Designing a nanobody against a phage repressor

The target was a phage repressor from Aurantimonas sp. 22II-16-19i, possibly just one domain of it.

Target sequence: MDVQASAGSGRIAHSETVDAFVAFQEAFLRSIGVNPAFGTILPVSGDSMYPTLSDQDQVLIDTSIDHVVDNALYAVVYSDLVLVKRVQLMRDGSIILSSDNKSAGYVDERVEPHELPSLHIVGRVKAHLRYM

Starting nanobody, numbered sequentially along the chain: QVQLQESGGGLVQPGGSLRLSCAASGFTFSGNLMRWYRQAPGEEREFVAFIITALGITNYADSVKGRFTISRDNGKNTLYLQMNSLKPEDTAVYFCVAPEGLLSSSWGQGTQVTVSS

All structures and effects described here were computed by a prediction model rather than measured.

The first variant carried F29A in the binder's CDR1, and predicted affinity fell sharply. F29 had no steady contact with the target, yet without it the model could not place the binder reliably. A phenylalanine here often tucks into the nanobody's own core, so alanine may have left the loop unsupported. The starting design remained the current lead.

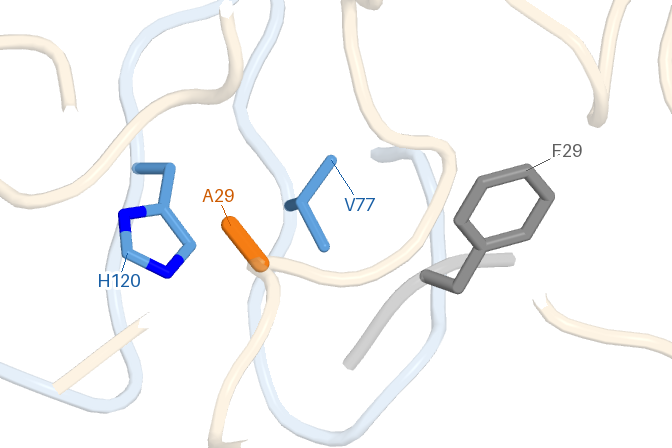
F29A laid onto the earlier pose near target V77 and H120, with the old side chain gray, the new one orange and target residues blue. Only one of the repeated predictions is pictured each time, with dashes for its possible hydrogen bonds; the text follows the consensus of the predictions, so the two can differ.

I52Q and I57M, both in CDR2, together gave a binder predicted to be far looser than the current lead. I52 had rested against target V122 and I57 against target T40, but the variant had no dependable pose. A polar glutamine may be a poor partner for valine, though either swap could have been responsible.

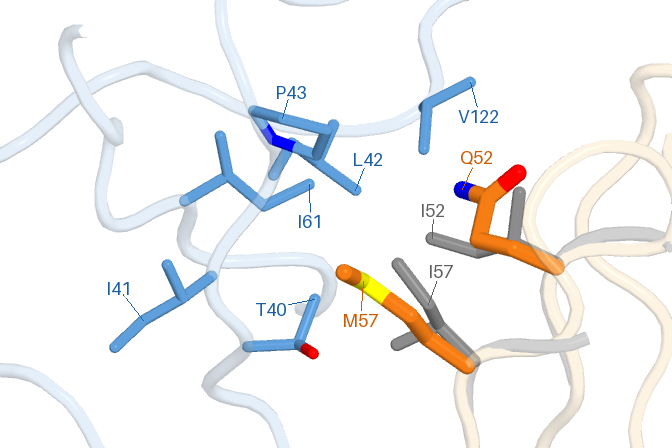
I52Q and I57M laid onto the earlier pose, with target T40, L42 and V122.

With I57Y alone, the modelled hold on the target loosened drastically. Where isoleucine had met target T40, tyrosine yielded no convincing complex. Its long, rigid ring may have been too much to fit beside that strand.

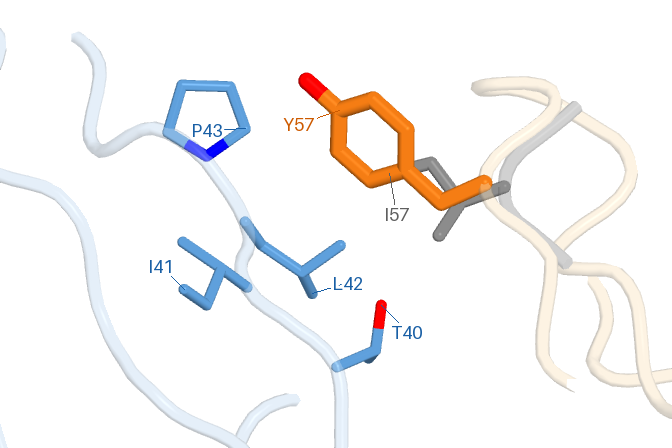
I57Y beside target T40, I41, L42 and P43.

L33I, in CDR1, left the nanobody predicted to bind about as well as before. Isoleucine kept leucine's contact with target T63 and added V122, while binder I52 lost its own contact with V122. This looked like an even trade between similar hydrophobic side chains, and the swap was not kept.

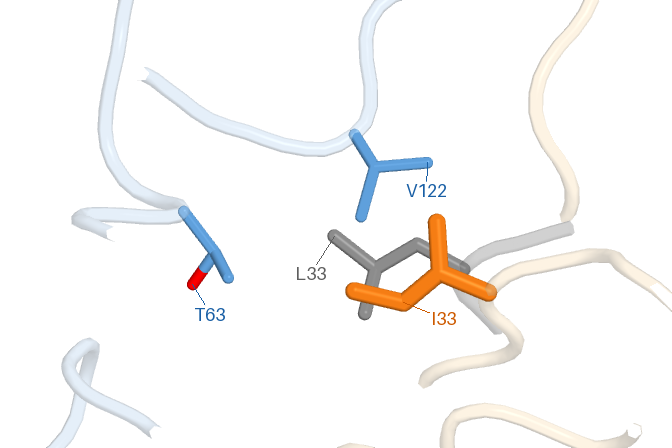
L33I with target T63 and V122.

With G31K in CDR1 and F50H in CDR2, the binder held the target far less firmly in the prediction. G31 had only grazed target V77 and V82, whereas F50 had lain against F38, T40 and T63. No reliable pose emerged. A charge near those valines or a smaller, more polar ring at 50 could each have done the damage.

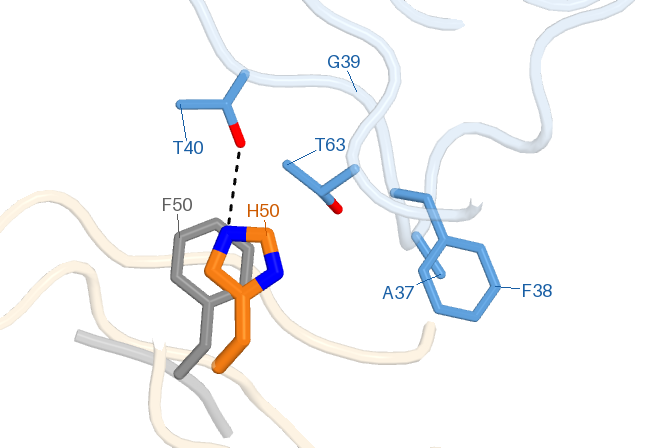
F50H with target F38, T40 and T63.

Under the CDR1 pair N32Y and L33H, computed affinity dropped steeply. N32 had brushed target V77 and H120, and L33 had sat against T63, but the new pair left the binder's placement uncertain. Added bulk at 32 and added polarity at 33 were both plausible causes.

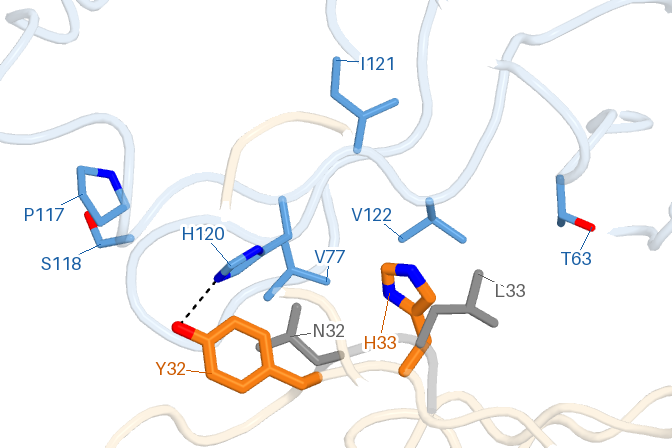
N32Y and L33H among target T63, V77, H120 and V122.

The CDR2 swaps I52L and N59K came out as probably looser than the current lead. Leucine still reached target V122. N59 had hydrogen bonded to the backbone of target P36, A37 and G39, and lysine kept the bonds to P36 and G39 but only packed against A37. Nearby, binder F47 lost target A37, F50 lost F38, and I57 lost T40. The longer lysine may have nudged this edge of the interface away, although the leucine could have contributed.

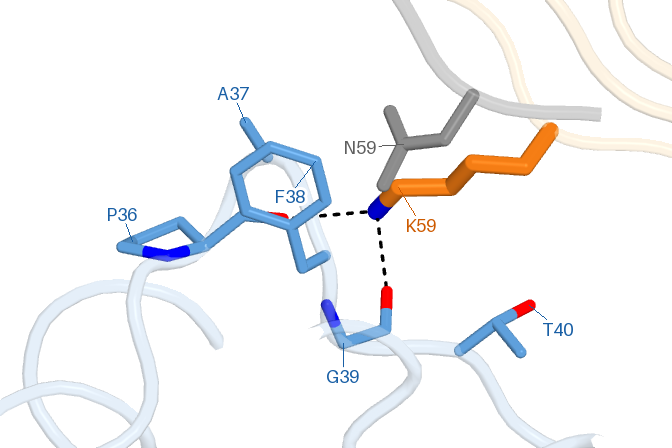
N59K with the target stretch from P36 to T40.

With T28I in CDR1 and F50V in CDR2, the predicted grip weakened severely. T28 had touched target D80, F50 had spanned F38, T40 and T63, and the variant could not be placed with confidence. Isoleucine cannot hydrogen bond to an aspartate, and valine has little of phenylalanine's reach. Both variants replacing F50 had now fared badly, though each included another swap.

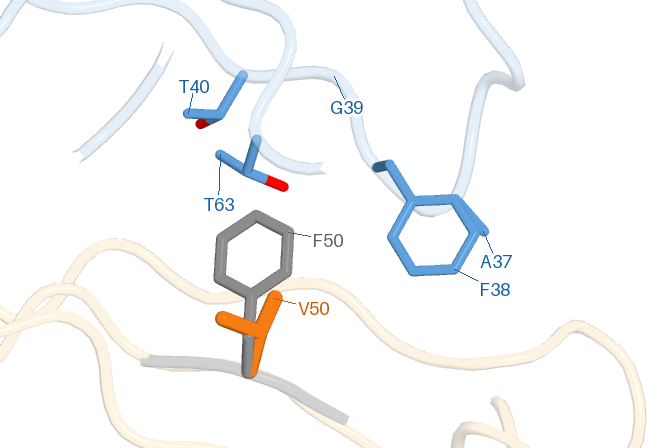
F50V laid onto the earlier pose, with target F38, T40 and T63.

I57G made the nanobody bind better, according to the model. Glycine kept only a faint touch on target T40, and binder N59 lost its bond to the A37 backbone. In exchange, binder I52 and L55 both met target L42, and N32 settled against V77. Removing the side chain may have let CDR2 lean toward the hydrophobic L42. This variant became the current lead.

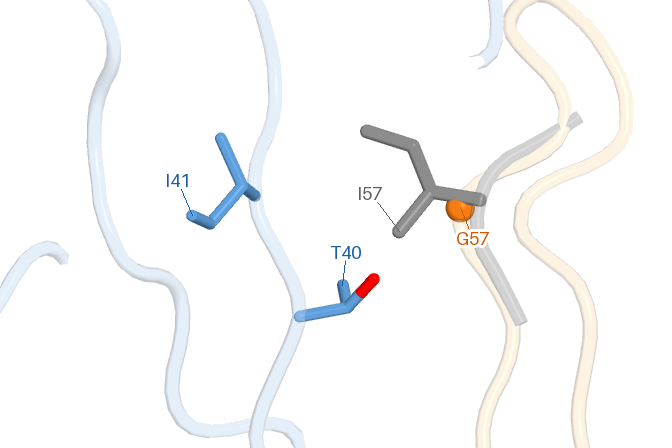
I57G near target T40 and I41, with the old binder laid onto the new pose.

With L55M in CDR2, the binder was predicted to hold the target about as firmly as the current lead did. Methionine preserved the contact with target L42 and extended to P43, and binder D62 was no longer close to the like-charged target E26. Neither change brought a clear benefit, so the swap was set aside.

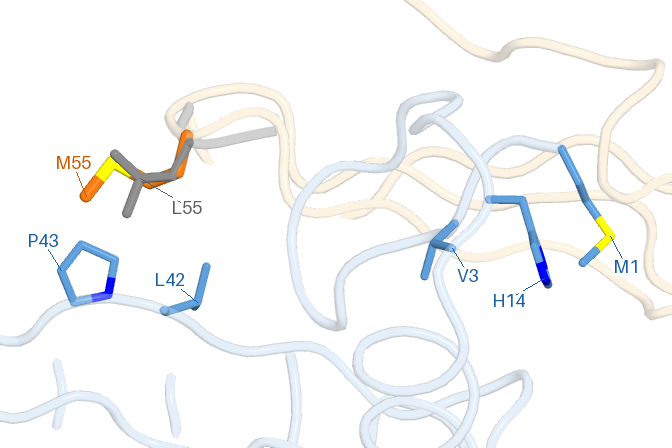
L55M with target L42 and P43.

Under L33F combined with L55M, predicted affinity rose. The pose shifted, and position 33 traded target T63 for a patch made of V77, H120, I121 and V122, while M55 lay against L42 and V82. Binder R35 gained a hydrogen bond to the T63 backbone, and N59 exchanged its bond to P36 for one to T40 and a contact with F38. Binder N32 lost target H120, and F50 lost F38.

Since L55M alone had made little difference, the phenylalanine was the likelier source of the gain, its broad ring suiting a largely hydrophobic patch. Both swaps joined I57G in the current lead.

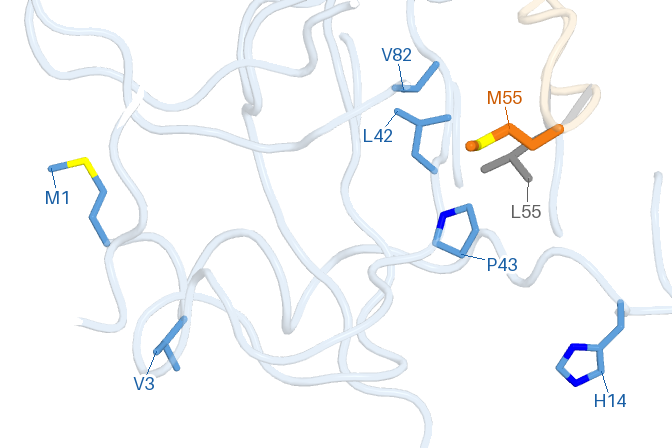
L55M with target L42, P43 and V82.

I52Y in CDR2 with L102F in CDR3 was predicted to be much looser than the current lead. I52 had fitted against target L42 and V122. L102 had nestled among I95, L119 and I121 while its backbone hydrogen bonded to those of L119 and I121. With both rings in place there was no trustworthy pose, perhaps because one or both sites lacked room.

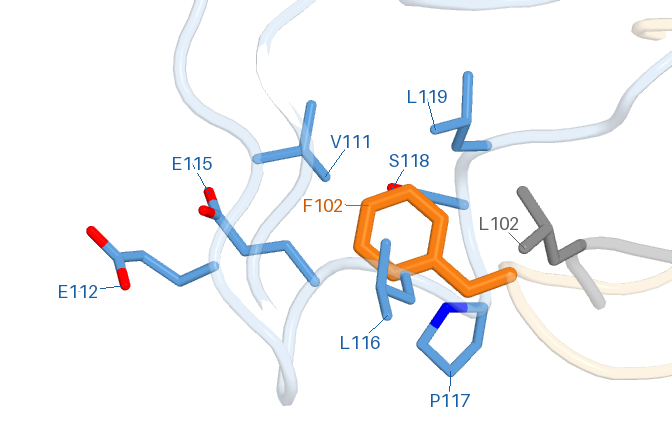
L102F laid onto the earlier pose, near target L116, P117 and L119.

With N32H in CDR1 and L103Y in CDR3, the computed hold slackened greatly. N32 had leaned on target V77, and L103 on H67 and I121. The model found no firm placement for the variant. Again both swaps brought in larger rings, so crowding was a possible cause at either position.

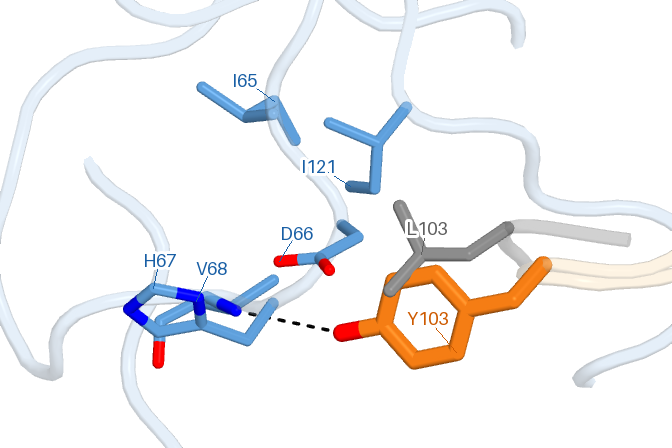
L103Y with target I65, D66, H67, V68 and I121.

I52F together with L103Q made predicted binding far worse. The contacts of binder I52 with target L42 and V122, and of L103 with H67 and I121, gave way to an unresolved pose. A ring at 52 may have been too large, or glutamine too polar a neighbour for I121.

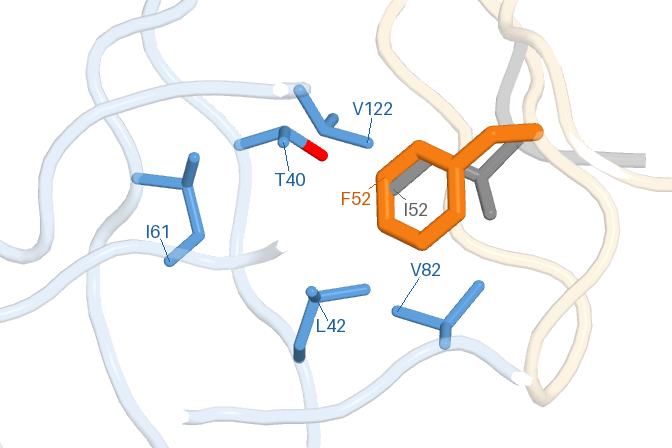
I52F with target T40, L42 and V122.

With G57I in CDR2 and S105Y in CDR3, the binder held the target more firmly in the model. The restored isoleucine now packed against target L42, rather than T40 as it had at the start. S105 had made no steady contact, and tyrosine only skimmed I121. Binder L103 picked up target I65 and D66, and N59 regained its bond to the P36 backbone while giving up F38 and T40. Binder I52 lost V122.

The credit could not be divided between the swaps. Still, glycine was evidently not required at 57, and the worth of isoleucine there may have depended on the pose. This variant became the current lead.

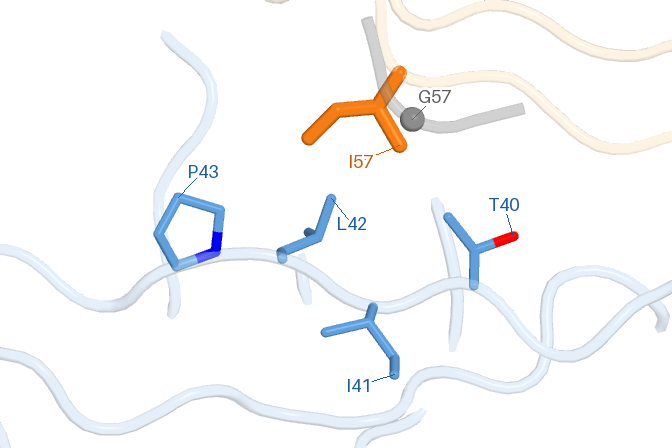
G57I with target T40, I41, L42 and P43.

Under F33Y in CDR1 and L103T in CDR3, predicted affinity declined. Y33 gained a hydrogen bond to the backbone of target I121 but lost H120, while T103 gained one to the backbone of D66 but lost I65. Binder L102 picked up V68 and lost its backbone bond to L119. The new polar contacts apparently did not repay the lost packing and backbone pairing, and neither swap was kept.

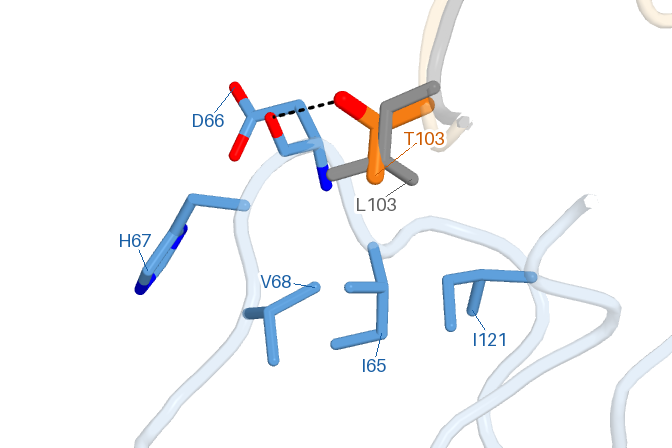
L103T with target I65, D66, H67 and I121.

The best design overall was therefore the one that added G57I and S105Y. With position 57 back to isoleucine, it differed from the start by L33F, L55M and S105Y. It was predicted to bind far better than the starting nanobody, with a confidently modelled interface.

Final sequence: QVQLQESGGGLVQPGGSLRLSCAASGFTFSGNFMRWYRQAPGEEREFVAFIITAMGITNYADSVKGRFTISRDNGKNTLYLQMNSLKPEDTAVYFCVAPEGLLSYSWGQGTQVTVSS

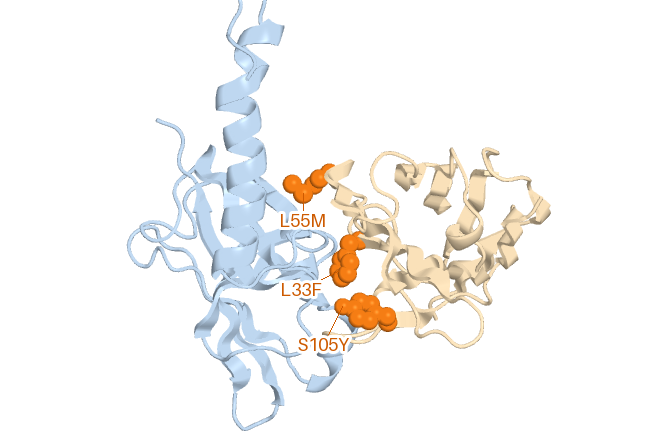
The final complex, with the target pale blue, the binder pale orange and the side chains that differ from the start as orange spheres.

For this target, the predictions favored hydrophobic packing around the stretch from L119 to V122, backed by hydrogen bonds to the target's backbone. They favored phenylalanine at binder position 33, covering target V77 and H120 to V122, and leucines at 102 and 103, with L102 pairing its backbone with target L119 and I121 and L103 reaching I65 to H67. In CDR2, the best design had isoleucines at 52 and 57 against target L42, and methionine at 55, where leucine had done about as well. Around these, binder F47 covered target A37 and F38, and F50 covered T63 and V122. Polar anchors came from binder N59 and R35, bonded to the target's backbone, and from T28, bonded to D80.

The predictions argued against trimming binder F29 to alanine or putting tyrosine at 57. More tentatively, because these swaps came in pairs, they disfavored replacing F50 or N59, adding rings at 32, 52, 102 or 103, and putting more polar side chains at 33, 52 or 103, even when those offered a new hydrogen bond.